# Fitting a minibinder to a Deinococcus M67 family peptidase

The binder covers a largely hydrophobic stretch of an M67 family peptidase from Deinococcus: one face of a helix, the neighbouring loops and part of a strand, with charged side chains around the rim. All structures and binding outcomes here are computed predictions, and none comes from an assay.

Target sequence: MRDNLWTHALRESPHECVGALGGTWQGQEGHVVTFYPFQNVSPTPETQYLAHPGHFLRALKAMRAEGLELAALYHSHPHGPGQPSLTDTRLAEYPVPYIIADLKSRLLHAYLLPTGERVRLIEAE

Starting binder, 64 residues: QKESRESLFELVLILIMELIKEFKEVKGDLEEDTEEIIEEFLEFSSNFPTAKKAAEELMKALKA

In silico complex, binder last:
């Protein structure tokens, strides 16, 4: 799963990538099962992301059909930093962790937004 | 547990409605893609009472 996310982020660089992770929740622990890459349709894709709504809708339908839930959203920062920008925080309305793939540090960071609380993600094996 | 999962889907659908509005503003009127996305959204939303109401408001907003 991480390899798929990094592959997507590297392929889209210097544009930000965006997508979703589907999985299951066991208490407060999200177990990632699948990944859904979206097209970034932002008019300024080097510094912002806007998920293609058709791709997102299809991902949600697939999750429901498979008995999965939205576990996280992800996007990349091609030049860092690994923290959410002001825009990321302002537009964060989905009630799931946000993963930032920081290509400069080569680290993944997960946050609950708008609070900025760090969280851990666990890959399903 | 099932109701919580359905509530999450419904909330996300409402947020996708806002995403559709932004997409239309950004891309302009790409008639085929936007109309297909709206139709698919309406169809899926019909399975969720609150999302269905939101979908009807989306149609009103797009006509204005």
């Amino acid at each position: 799963m991480r390899d798929n996310l990094w592959t997507h982020a590297l392929r889209e660089s210097p544009h930000e990538c965006v997508g979703a992770l589907g999985g299951t929740w066991q208490g407060q622990e999200g177990h990632v099962v699948t990944f859904y890459p979206f097209q970034n349709v932002s008019p300024t894709p080097e510094t912002q992301y806007l998920a293609h709504p058709g791709h997102f809708l299809r991902a949600l339908k697939a999750m429901r059909a498979e008995g999965l839930e939205l576990a996280a959203l992800y996007h990349s920062h091609p030049h860092g930093p690994g923290q959410p920008s002001l825009t990321d925080t302002r537009l964060a309305e989905y009630p799931v962790p946000y993963i930032i793939a920081d290509l400069k540090s080569r680290l993944l960071h997960a946050y609950l937004l708008p609070t900025g609380e760090r969280v851990r993600l666990i890959e399903a094996e | 547990q099932k109701e919580s999962r359905e509530s999450l889907f419904e909330l996300v659908l409402i947020l996708i409605m806002e995403l559709i509005k932004e997409f239309k503003e950004v891309k302009g009127d790409l008639e085929e893609d936007t109309e297909e996305i709206i139709e698919e959204f309406l169809e899926f939303s019909s399975n969720f009472p609150t999302a269905k109401k939101a979908a009807e408001e989306l149609m009103k907003a797009l006509k204005a």

The binder's first helix runs from target E69 and P95 to target L50 and P53, while its second lies beside target L57 and K61. Each round alters the best design so far, called the parent, and every substitution is in the binder.

## Round 1: Positions 5, 15 and 19

The variant with R to K at position 5, L to I at 15 and L to K at 19 is predicted to bind worse. K5 adds a hydrogen bond to the backbone of target G67, and I15 keeps leucine's partners. K19 gains a salt bridge to target E93 but gives up target A51 and P53, possibly a poor exchange for nonpolar contact.

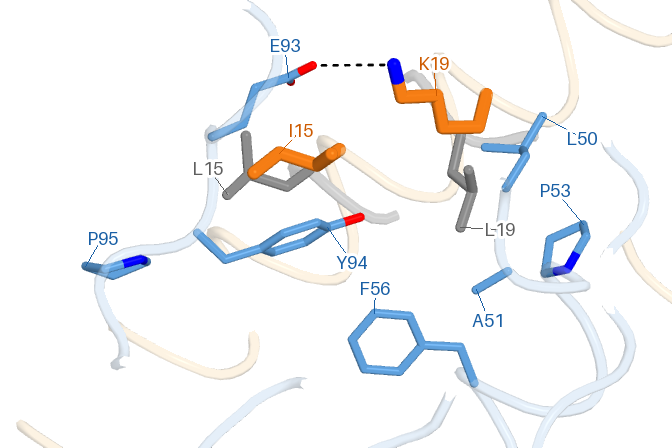
L19K and L15I near target L50, P53, E93 and Y94, with old side chains gray, new ones orange and target residues blue. In every panel, a dashed line is a polar contact in that particular model; a bond that most other predictions lack is treated as absent in the text.

## Round 2: Positions 15, 22 and 26

It would seem that L to A at position 15, E to Q at 22 and V to L at 26 leave predicted affinity about where it was, so the parent stays. A15 loses target E93 but makes a backbone hydrogen bond to target Y94. Q22 still meets target L50, while L26 retains only target P43.

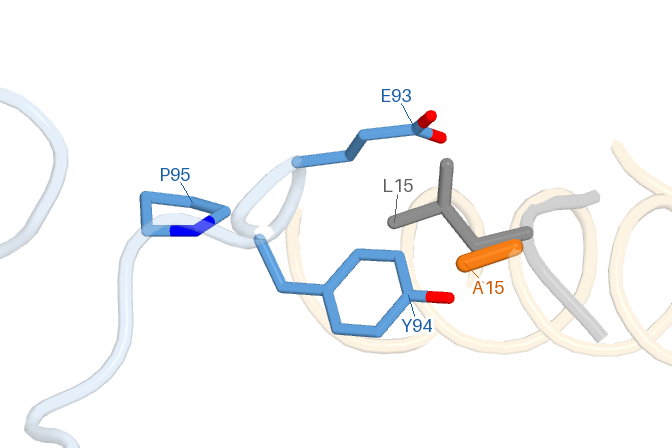
L15A beside target E93, Y94 and P95.

## Round 3: Positions 12, 19 and 48

The variant with V to L at position 12, L to K at 19 and F to T at 48 shows poorer predicted binding. L12 misses target F56, T48 leaves target R64, and K19 again trades target A51 and P53 for a salt bridge. Any of these losses could matter.

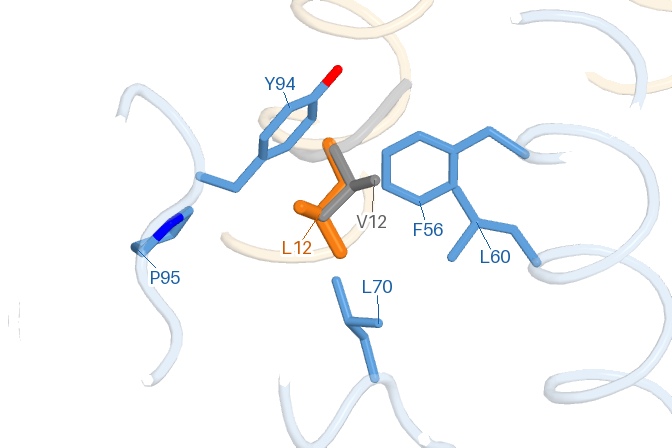
V12L among target F56, L60, L70, Y94 and P95.

## Round 4: Positions 11, 12 and 44

Benchmarked against the parent, L to R at position 11, V to I at 12 and F to L at 44 rank higher for predicted binding, and all are carried forward. I12 keeps valine's branched shape with an extra carbon, reaching target P95 while losing F56. R11 still meets target P95. The smaller L44 retains target L57 and K61, and binder E43 gains a salt bridge to that lysine. No substitution can be credited alone.

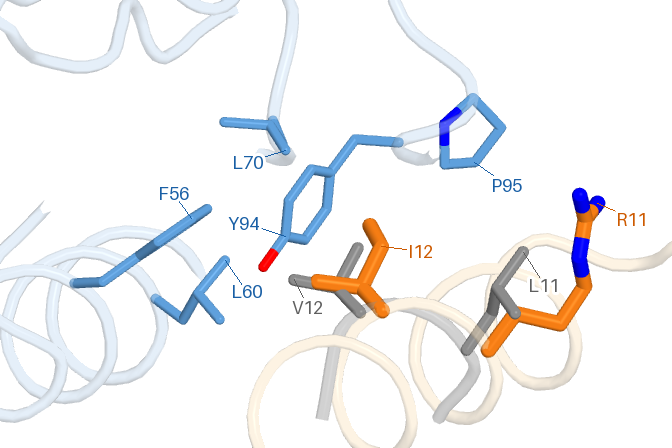
V12I and L11R near target L60, L70, Y94 and P95.

## Round 5: Positions 11 and 15

With R to K at position 11 and L to P at 15, the modelled hold on the target is looser than the parent's. K11 only grazes target P95. P15 keeps target E93 and Y94, but proline lacks a backbone amide hydrogen and may distort the helix.

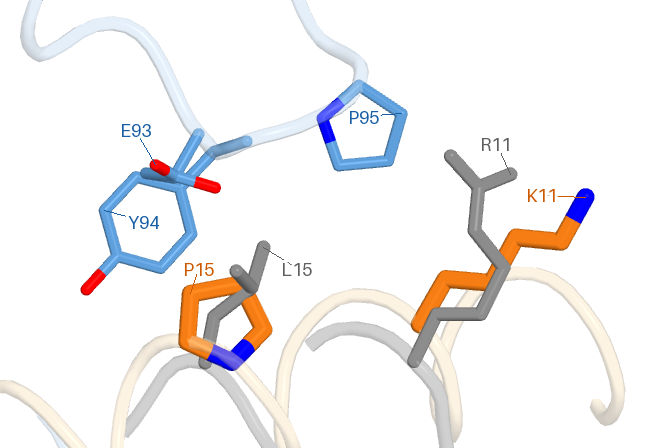
L15P and R11K beside target E93, Y94 and P95.

## Round 6: Positions 26 and 40

Were the binder to take on V to W at position 26 and E to Q at 40, the expected result would be a large loss of binding. The variant cannot be placed reliably, so its contacts are unknown. Tryptophan may crowd target P43 and L50, where valine sits, and neutral glutamine cannot reproduce the salt bridge to target K61.

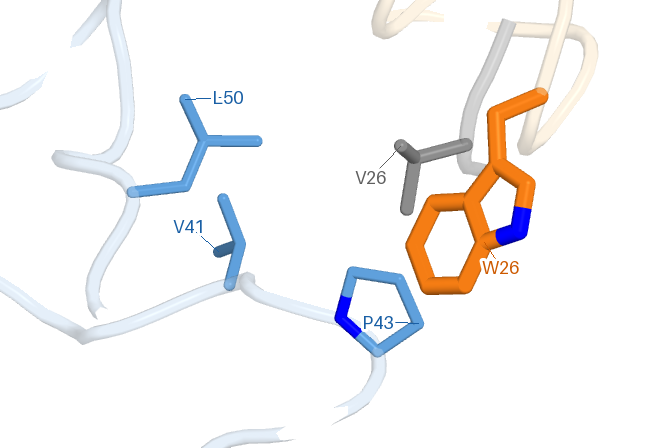
V26W with target V41, P43 and L50.

## Round 7: Positions 8 and 11

The variant with L to K at position 8 and R to K at 11 is predicted to bind about as well, and is not kept. K8 still lies against target P95, while K11 has no lasting contact. This tolerance points to proline as the likelier problem in round 5.

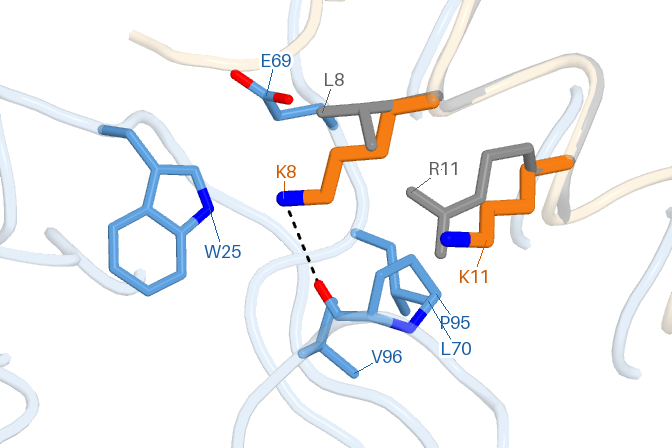
L8K and R11K near target E69, L70 and P95.

## Round 8: Positions 30, 48 and 57

L to E at position 30, F to H at 48 and E to K at 57 appear to leave predicted affinity much the same, and the parent remains. Of the original residues, only F48 even brushes the target, at R64, and none of the replacements engages it steadily.

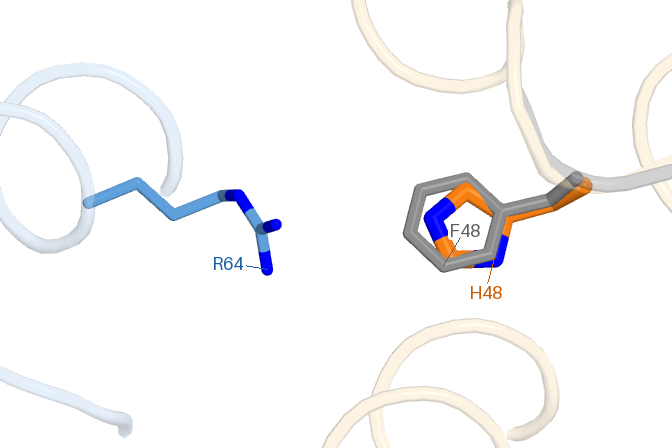
F48H near target R64.

## Round 9: Positions 5 and 15

The variant with R to E at position 5 and L to Q at 15 shows essentially unchanged predicted binding, and is set aside. E5 replaces a salt bridge to target E69 with a like-charge encounter. Q15 keeps target E93 and Y94 and adds a backbone hydrogen bond to the tyrosine. That bond, and new ones from binder E31 and D33, may offset the repulsion.

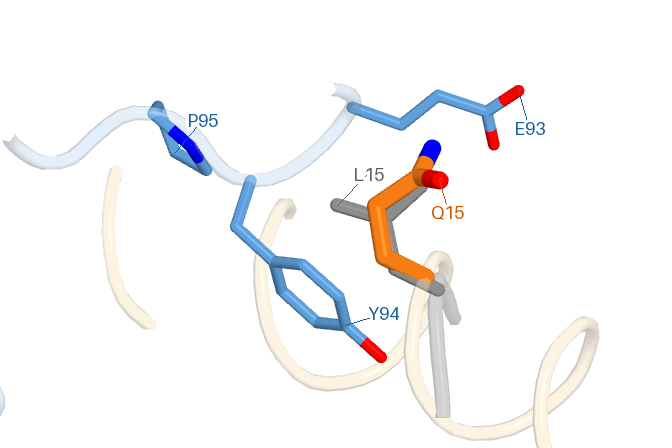
Q15 replacing L15 beside target E93, Y94 and P95.

## Round 10: Position 15

L to I at position 15 ranks about equally with the parent for predicted binding, and is not adopted. Both side chains rest against target E93 and Y94, so their branching seems to matter little here.

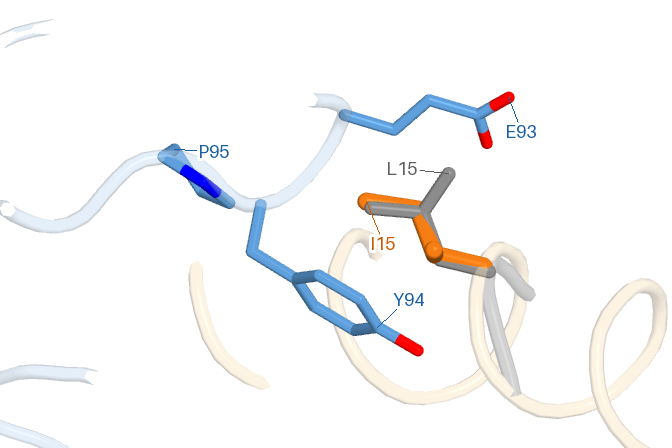
L15I beside target E93, Y94 and P95.

## Round 11: Position 19

Judged against the parent, L to K at position 19 gives a looser predicted hold. Leucine nestles against target L50, A51 and P53, whereas lysine merely skims target L50 and Y94. Tested alone, the substitution suggests that this patch prefers a nonpolar side chain, and it could account for rounds 1 and 3.

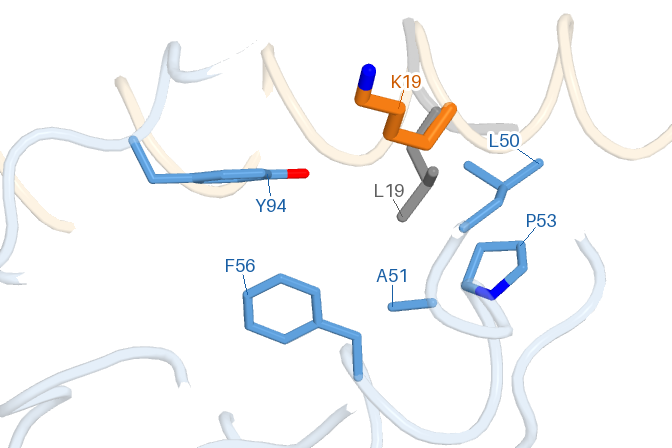
L19K near target L50, A51, P53 and Y94.

## Round 12: Position 41

Taking on F to A at position 41 is expected to improve binding, and this variant becomes the parent. Alanine hardly reaches target L57, which the ring contacted. However, binder L13, I20 and F23 gain target L60, L57 and L50 respectively, while binder I12 and L19 lose some contact. Removing bulk may let the helices settle differently.

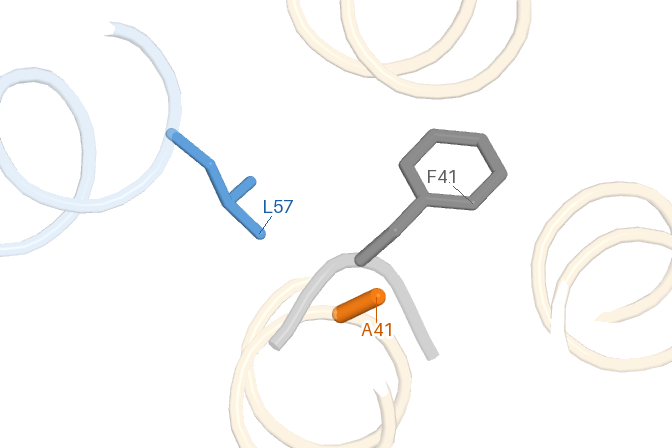
F41A beside target L57.

## Round 13: Positions 32 and 44

The variant with E to W at position 32 and L to I at 44 is predicted to bind worse. W32 lies against target H52, G54 and R58, but forfeits glutamate's salt bridge to that arginine and hydrogen bond to target H55. Binder L30 also loses its backbone hydrogen bond to target H52. I44 adds target L57, so the polar losses seem the likelier cause.

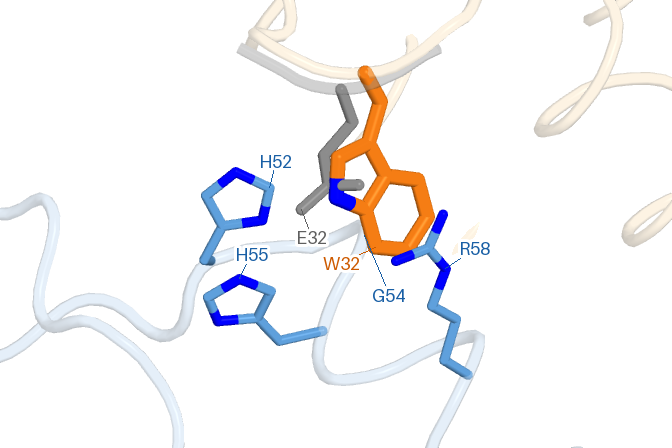
E32W among target H52, G54, H55 and R58.

## Round 14: Positions 31 and 37

It would seem that E to R at position 31 and I to V at 37 leave predicted affinity lower. R31 loses glutamate's faint contact with target Q39 and H52, and V37 meets target G54. The hydrogen bond from binder L30 disappears again, but the mixed gains and losses offer no clear explanation.

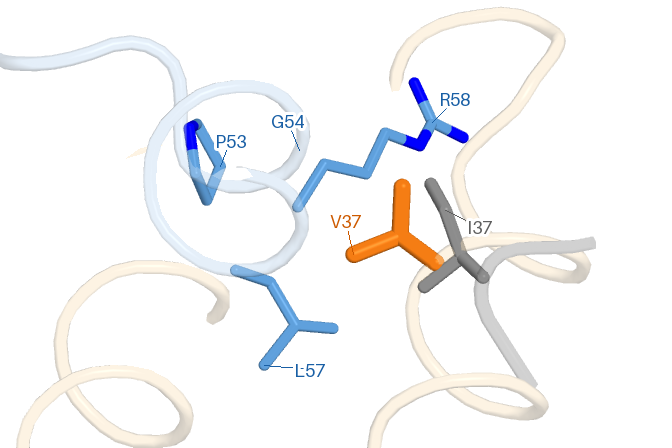
I37V near target P53, G54, L57 and R58.

## Round 15: Positions 19, 22 and 23

The variant with L to K at position 19, E to M at 22 and F to I at 23 shows poorer predicted binding. M22 gains target L50, while I23 keeps target L50 and P53 but loses V41. K19 leaves target P53 for a salt bridge to target E93, and round 11 makes it the main suspect.

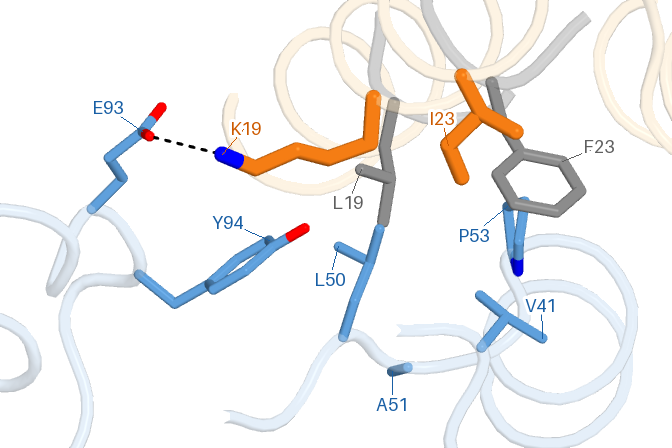
F23I and L19K near target V41, L50, P53 and E93.

## Round 16: Positions 23 and 28

Against the parent, F to I at position 23 with G to I at 28 ranks higher for predicted binding, and both are carried forward. I23 again relinquishes target V41, but I28 now covers it from a loop where glycine offered no side chain. Binder L19 also regains target L50. The isoleucines may complement each other, though neither is tested alone.

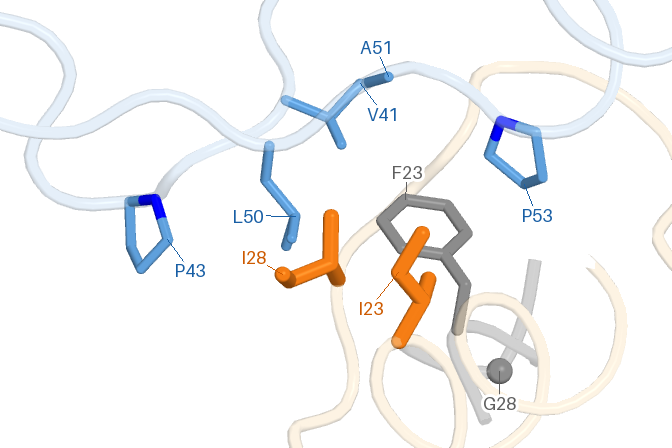
F23I and G28I near target V41, P43, L50 and P53.

## Round 17: Position 5

With R to K at position 5, the modelled hold is neither firmer nor looser, so arginine stays. Lysine swaps a hydrogen bond to the backbone of target G67 for a salt bridge to target E69, apparently an even trade.

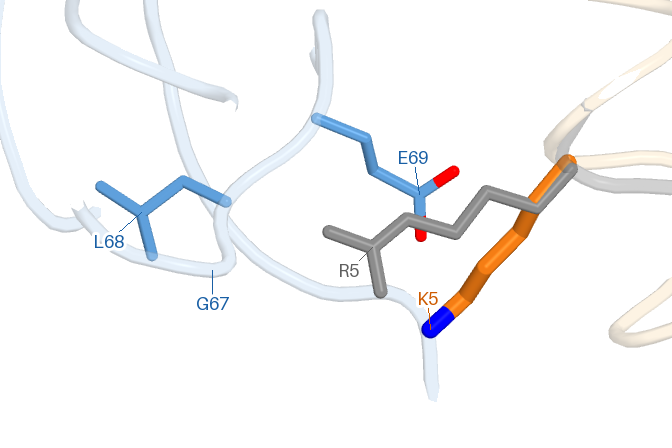
R5K beside target G67, L68 and E69.

## Round 18: Positions 5, 29 and 33

Were the binder to adopt R to K at position 5, D to M at 29 and D to E at 33, a large loss of binding would be expected. No trustworthy arrangement emerges. Lysine alone is tolerated, which casts suspicion on the loop substitutions. Neither aspartate touches the target steadily, but they may help shape the loop.

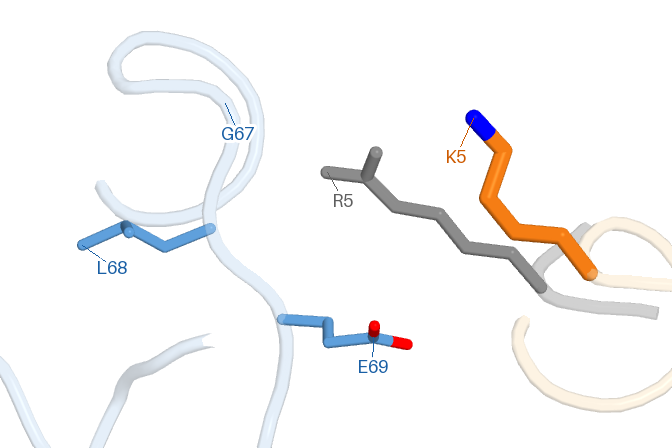
R5K near target G67, L68 and E69, with the variant laid onto the earlier design's pose.

## The resulting design

The best design comes from round 16 and is predicted to bind far better than the start, with a confidently modelled interface. It carries R11, I12, I23, I28, A41 and L44.

Final sequence: QKESRESLFERILILIMELIKEIKEVKIDLEEDTEEIIEEALELSSNFPTAKKAAEELMKALKA

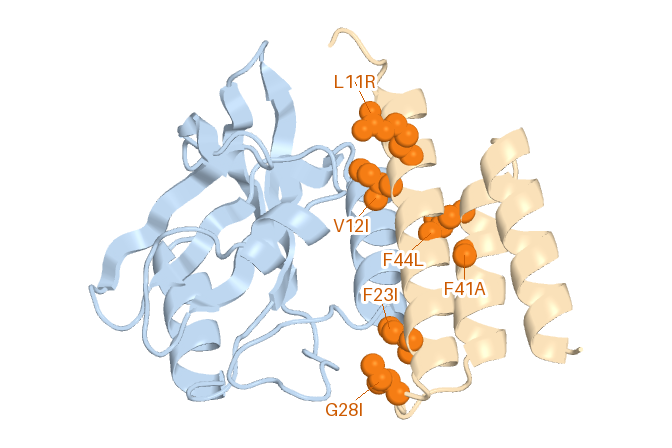
The final complex, with the target pale blue, the binder pale orange and side chains differing from the start as orange spheres.

## What this target wants

The predictions favor a nonpolar stripe along the binder's first helix. Binder F9, I12 and I16 cover the region around target F56, L60 and L70, while binder L19, I20 and I23 gather around target L50 and P53. Binder I28 and L30 extend this cover to target V41. Opposite target L57, alanine is preferred to phenylalanine at binder position 41, with leucine nearby at 44.

At the rim, the favored design pairs binder E6 with target R64, binder E32 and E40 with target R58, and binder E43 with target K61. Binder positions 5, 8, 11 and 15 accept some variety, including polar side chains.

The clearest thing to avoid is lysine at binder position 19, even when it finds a salt bridge. The predictions also caution against proline at 15, tryptophan at 26 or 32, neutralizing E40 and replacing the loop aspartates, although each of these is tested only alongside other substitutions.